The target is a nucleotidyltransferase from Actinomycetota, or possibly one domain of it. Its binding site combines largely nonpolar helical surfaces with neighbouring loops.

Target sequence: MSSHALERRDAARLTHIVGACERIEHYCSTGRSSLDDHRTYDAVLHCLTVIGEALGALSDDAYARLGSVPANIPKAQRNLIVHEYWRVDPEIIWATVERAIPALRVDATAALGT

Starting 78-residue minibinder: ERLFEFEWGNYRFYIDRVEEDGRRYYRLTAYDRDTGELVEIVRVEYDEDEGRYRLYPIYASEEYAPYRDFFLLLFLLQ

Predicted structure:
Amino acid sequence: MSSHALERRDAARLTHIVGACERIEHYCSTGRSSLDDHRTYDAVLHCLTVIGEALGALSDDAYARLGSVPANIPKAQRNLIVHEYWRVDPEIIWATVERAIPALRVDATAALGT
Amino acid sequence: ERLFEFEWGNYRFYIDRVEEDGRRYYRLTAYDRDTGELVEIVRVEYDEDEGRYRLYPIYASEEYAPYRDFFLLLFLLQ
Repeated sequence: MSSHALERRDAARLTHIVGACERIEHYCSTGRSSLDDHRTYDAVLHCLTVIGEALGALSDDAYARLGSVPANIPKAQRNLIVHEYWRVDPEIIWATVERAIPALRVDATAALGT
Repeated sequence: ERLFEFEWGNYRFYIDRVEEDGRRYYRLTAYDRDTGELVEIVRVEYDEDEGRYRLYPIYASEEYAPYRDFFLLLFLLQ
């Protein structure tokens, strides 16, 4: 087993993460007011679901390639899952879109590199 | 309830869900291993009147910003 090789399943998951991040950045390209549009808001939430599922499915080796996250966070996602149906202040979503999403895109893109 | 704890950089972080006195919130706390300080970095609290979670005002140093941003991302993921 090569320590340099990214497993095919992990590469697919990272590709989904990059794509979802890019869509969020595109949807919100005009700024915070983008989230005032109901269709944009729902599309962003869907992309966050895609990201969450892909992150949760990464192997430990692939996850470790993401420089902006701690190594043990895949296990933390299981423990942090909010058990309630969500309504969140859009300002929380915007804070994530503004900073965390671009950082994750950069990390996931780098993890896919050779 | 302690949901998770992890180390990142020079800190040990704690993620808690708290339900007390009719309040519900999630928080990220940092323990600085060099200084021994324990600092609440970010809190997301359920607002009963609005029926949604919102950021609770916490004054934390900008040095904690990457960890706050990561916590908020985790909070939103399903």

Initially, the binder's helix lies against target I51, G52, I92, I93 and T96. Its first strand covers target S68–P70, I73, A76 and L80, and its fifth strand forms backbone hydrogen bonds with target R87 and D89. All structures and outcomes come from comparing computed predictions, and none is measured. Each mutant is made from, and compared with, the parent sequence, meaning the best binder so far.

## Mutant 1: L77→K

Binder L77, at the end of the helix, rests against target I51 and G52. The change to lysine is predicted to destabilize the complex greatly and is discarded. K77 contacts target N79 instead, and binder Y53, R54 and L76 lose contacts. This nonpolar patch probably accommodates a charge poorly.

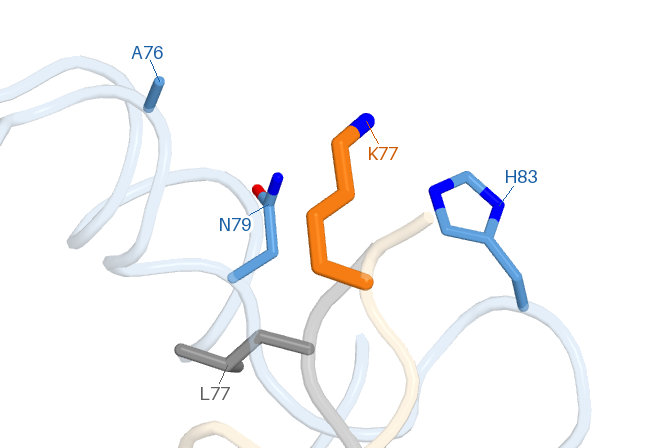
L77→K near target A76, N79 and H83, with the old binder laid onto the new pose, the old side chain gray, the new one orange and target residues blue. Each close-up shows one of several predicted models, with close polar atoms joined by dashes; some don't hold up in repeat predictions, and the text doesn't count them.

## Mutant 2: F4→L

Binder F4, in the first strand, touches target A76. Predicted binding improves with leucine, which enters the parent sequence. L4 contacts target Q77, while binder R54 gains a salt bridge with target D89. An aliphatic side chain may fit here more easily than a ring.

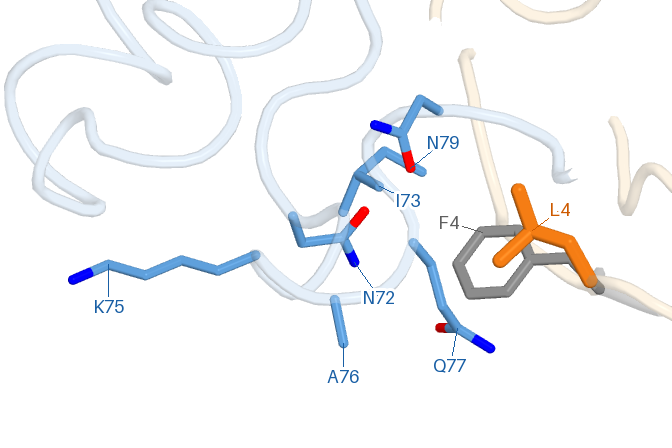
F4→L beside target I73, A76 and Q77.

## Mutant 3: R52→W

Binder R52, in the fifth strand, lies along target R87, V88 and D89. With tryptophan in place, binding is expected to be enhanced, and the change is kept. W52 retains these contacts and adds target P90, although the binder's R54 salt bridge disappears. The broad ring plausibly covers the loop better while removing a positive charge beside target R87.

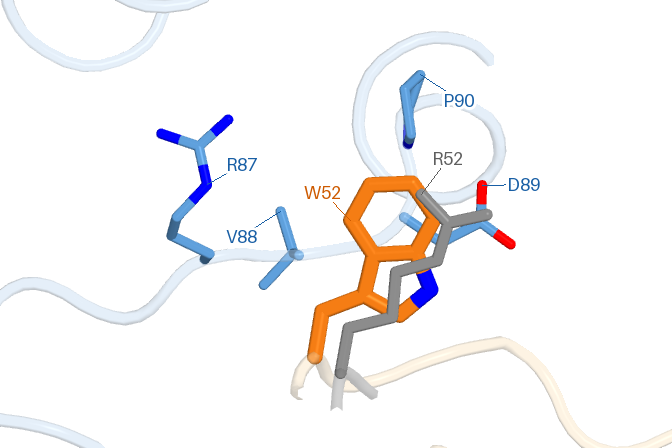
R52→W against target R87, V88, D89 and P90.

## Mutant 4: F6→W, F70→Y, L72→M

Binder F6 in the first strand and F70 in the helix both touch target P70 and I73, with F70 also reaching target V69. Binder L72 grazes target I92, A95 and T96. Together, the changes greatly destabilize the modelled complex, and none is kept.

Both new rings lose target P70: W6 shifts toward target N72 and P74, and Y70 hydrogen-bonds to target Y63. M72 contacts target A95. Larger rings may disturb the fit around the proline, but the three effects cannot be separated.

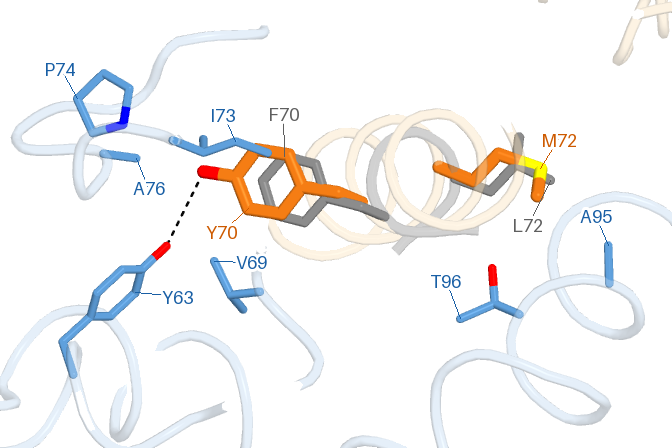
F70→Y and L72→M with target Y63, V69, I73 and A95.

## Mutant 5: L55→R

Binder L55, in the fifth strand, sits against target I92. Predicted binding weakens with arginine, so leucine stays. R55 still touches the same residue, leaving the contacts uninformative, though a charge beside isoleucine may be unfavorable.

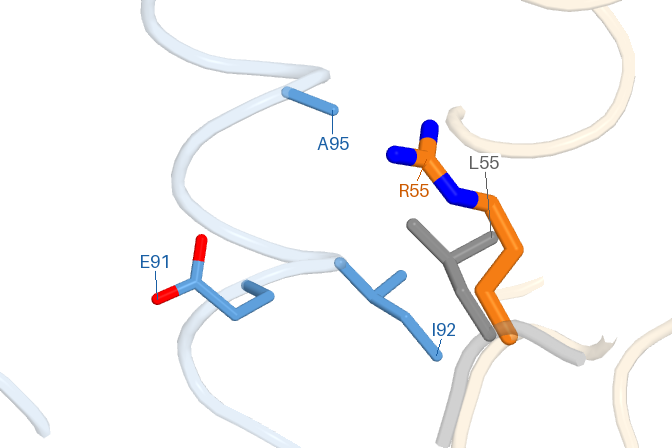
L55→R near target E91, I92 and A95.

## Mutant 6: L4→I

Binder L4 contacts target Q77 from the first strand. With isoleucine there, binding is expected to be roughly maintained, and the parent sequence stands. I4 keeps that contact and adds target L80, suggesting that either aliphatic shape fits.

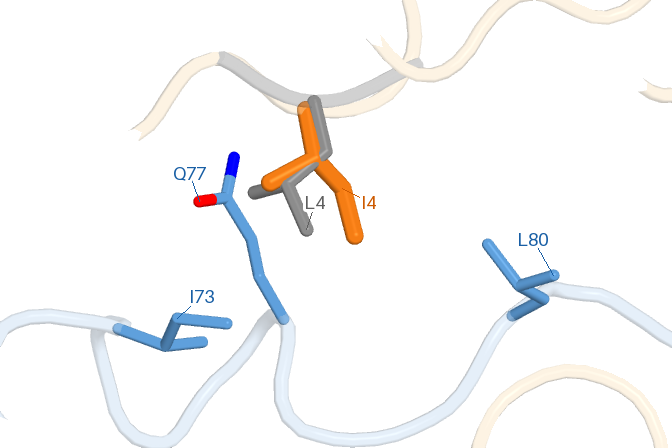
L4→I among target I73, Q77 and L80.

## Mutant 7: I15→V

Binder I15, in the second strand, touches target I81. Shortening it to valine leaves the predicted stability about the same, and the change is not adopted. V15 reaches the same partner, so the extra carbon appears dispensable.

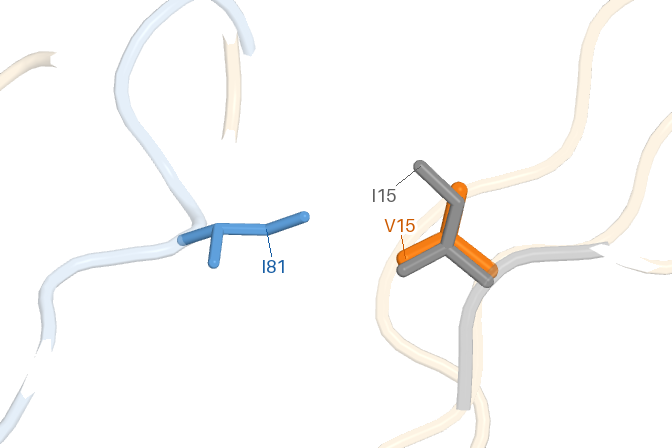
I15→V beside target I81.

## Mutant 8: L3→V

Binder L3, in the first strand, spans target L80 and I81. Computed binding is weaker with valine, and leucine is retained. V3 touches only target L80, which suggests that leucine's longer reach matters on this nonpolar loop.

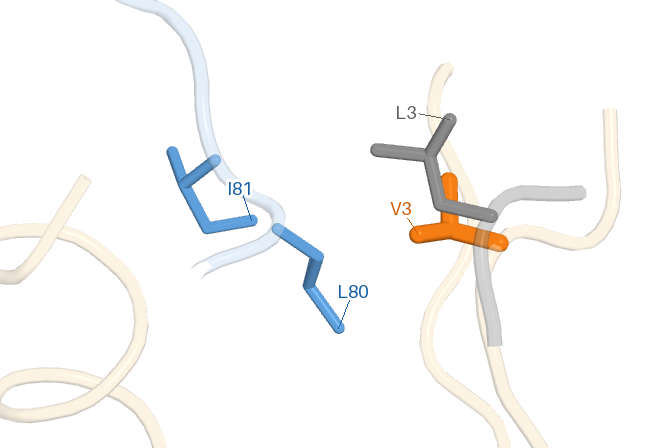
L3→V next to target L80 and I81.

## Mutant 9: L74→F

Binder L74, in the helix, meets target R78 and I81. With phenylalanine, modelled binding is essentially maintained, and the parent sequence stays. F74 keeps only target R78, and binder F6, F75 and L76 lose contacts. Why these losses cost so little is unclear.

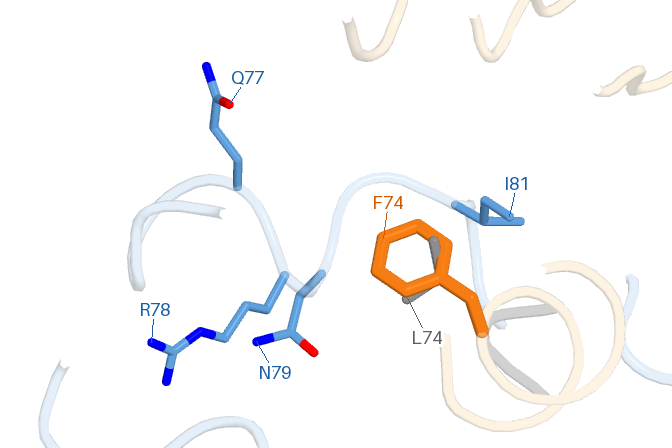
L74→F near target Q77, R78, N79 and I81.

## Mutant 10: L77→V

In the current parent sequence, binder L77 sits against target L48, I51 and G52. Valine leaves the complex about as stable in the prediction and is not carried forward. V77 keeps these partners, and binder Q78 gains a hydrogen bond to the backbone of target R78. A smaller uncharged residue seems sufficient here.

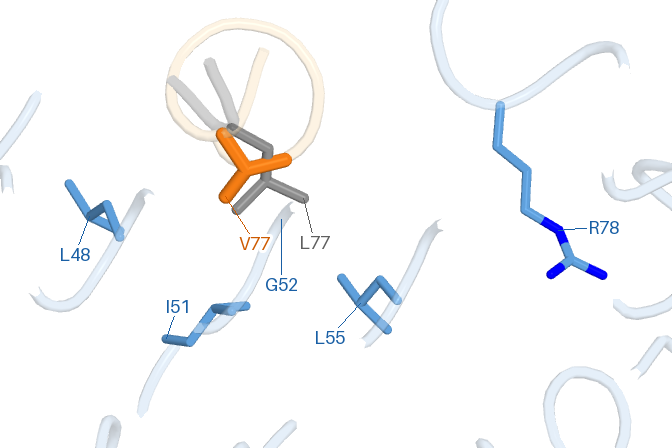
L77→V with target L48, I51, G52 and R78.

## Mutant 11: A65→Q, L76→T, L77→T

In the binder helix, A65 grazes target R99, L76 contacts target L48, V88, I92, I93 and T96, and L77 contacts target L48, I51 and G52. Predicted binding improves, and all three changes join the parent sequence.

Q65 rests on target R99, T76 touches target I93 and hydrogen-bonds to target T96, and T77 keeps leucine's partners. Binder R68 no longer sits close to the like-charged target R99, and binder Q78 bonds to the backbone of target R78. New hydrogen bonds and reduced repulsion may outweigh the lost nonpolar contact, but no single change can be credited.

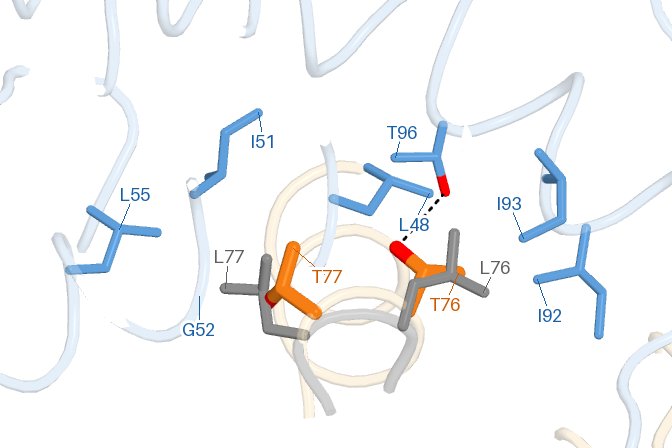
L76→T and L77→T facing target L48, I51, G52, I93 and T96.

## Mutant 12: W8→M, W52→K, Q78→L

Binder W8, in the first strand, covers target S68–P70, and binder W52 covers target R87–P90. The binder's terminal Q78 bonds to the backbone of target R78 and touches target H83. With these changes applied, binding is expected to be greatly reduced, and all are discarded.

M8 loses target S68, K52 only skims its loop, and L78 gives up the hydrogen bond for faint contact with target N79, V82 and Y85. Losing aromatic surface and losing a polar anchor could each contribute.

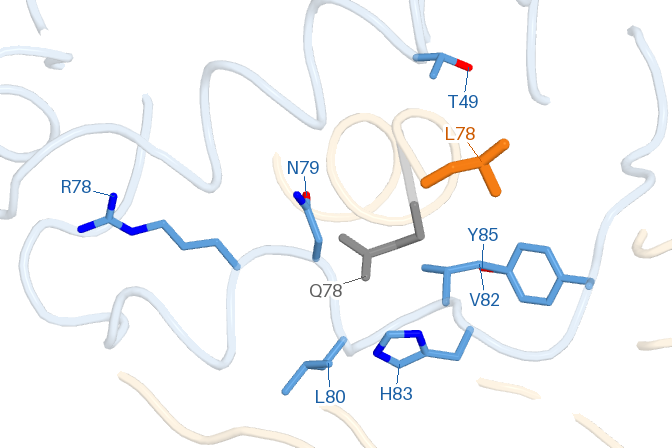
Q78→L near target R78, N79, V82, H83 and Y85.

## Mutant 13: Y53→F

Binder Y53, in the fifth strand, lies against target W86 and pairs its backbone with target R87 and D89. Phenylalanine leaves modelled stability essentially unchanged, so tyrosine stays. F53 preserves all these interactions, implying that the hydroxyl adds little.

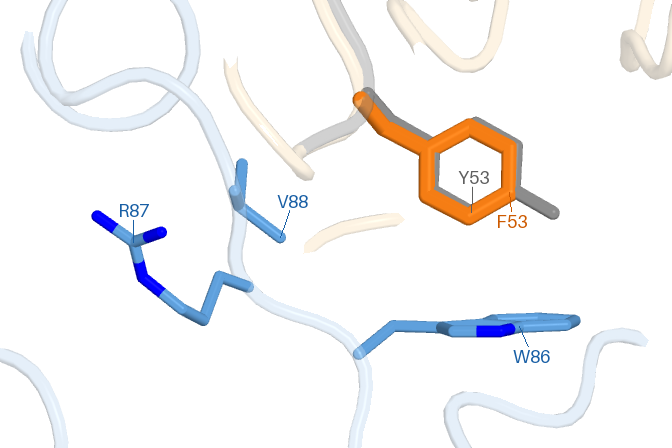
Y53→F beside target W86, R87 and V88.

## Mutant 14: E7→P

Binder E7, in the first strand, only brushes target P70 and N72. Predicted binding with proline is similar to that of the parent sequence, which is retained. P7 sits against target N72, while binder L4 loses target L80 and binder F75 loses target V88. The gain and losses may cancel.

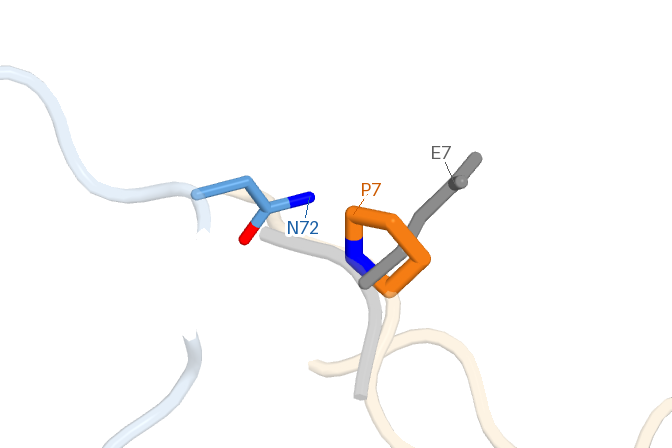
E7→P next to target N72.

## Mutant 15: L72→S

Binder L72, in the helix, makes marginal contact with target I92, A95 and T96. With serine, computed binding is reduced, and leucine stays. S72 hydrogen-bonds to target T96 through both backbone and side chain, and binder R54 regains its salt bridge with target D89. These gains do not explain the decline, which might reflect serine's lower helix propensity or lost nonpolar cover.

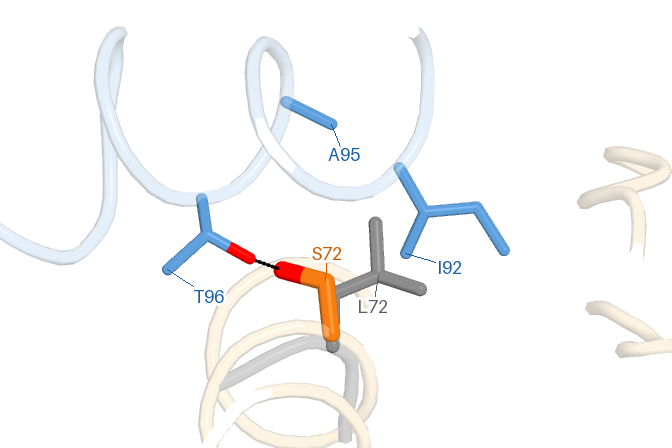
L72→S near target I92, A95 and T96.

## Mutant 16: Y53→H, Q65→E, T77→W

Binder Y53 contacts target W86 and the adjoining backbone, binder Q65 meets target R99, and binder T77 sits against target L48, I51 and G52. The combination is predicted to destabilize the complex greatly and is dropped.

H53 keeps the backbone pairing and adds a hydrogen bond to target R87, and E65 forms a salt bridge with target R99. W77 leaves target L48 and I51 for target L55, while binder L3, L73 and F75 lose contacts. Tryptophan's bulk may displace the helix enough to outweigh the polar gains, although it is not tested alone.

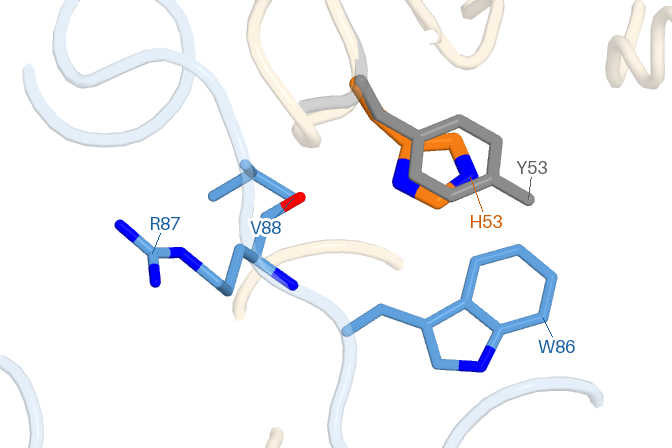
Y53→H alongside target W86, R87 and V88.

## The best design and what the target favors

Mutant 11 is the best design overall. It carries F4→L, R52→W, A65→Q, L76→T and L77→T, has a confidently modelled interface, and is predicted to bind far better than the starting design.

Final sequence: ERLLEFEWGNYRFYIDRVEEDGRRYYRLTAYDRDTGELVEIVRVEYDEDEGWYRLYPIYASEEYQPYRDFFLLLFTTQ

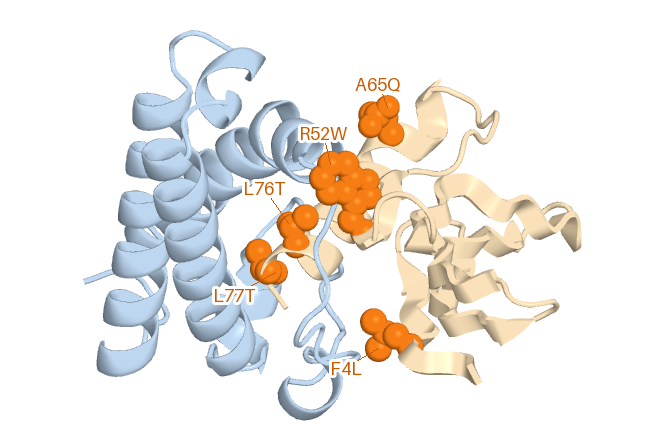
The final complex, with the target pale blue, the binder pale orange and side chains that differ from the start as orange spheres.

The predictions favor nonpolar coverage of the target's loops. On the binder's first strand, this means leucine at position 3 against target L80 and leucine or isoleucine at position 4 against target Q77. Binder F6, W8 and F70 surround target P70 and appear worth keeping, though they are changed only in combinations. On the fifth strand, the preferences are tryptophan at 52 over target R87–P90, tyrosine or phenylalanine at 53 with its backbone pairing intact, and leucine at 55 against target I92.

On the binder helix, the predictions favor leucine at 72 and a modestly sized, uncharged residue at 77 facing target L48, I51 and G52. Binder Q65, T76 and T77 are favored as a set. The predictions argue against positive charge at binder positions 55 and 77, valine at 3, serine at 72 and, less certainly, a bulky ring at 77. Added hydrogen bonds or salt bridges do not by themselves ensure better predicted binding.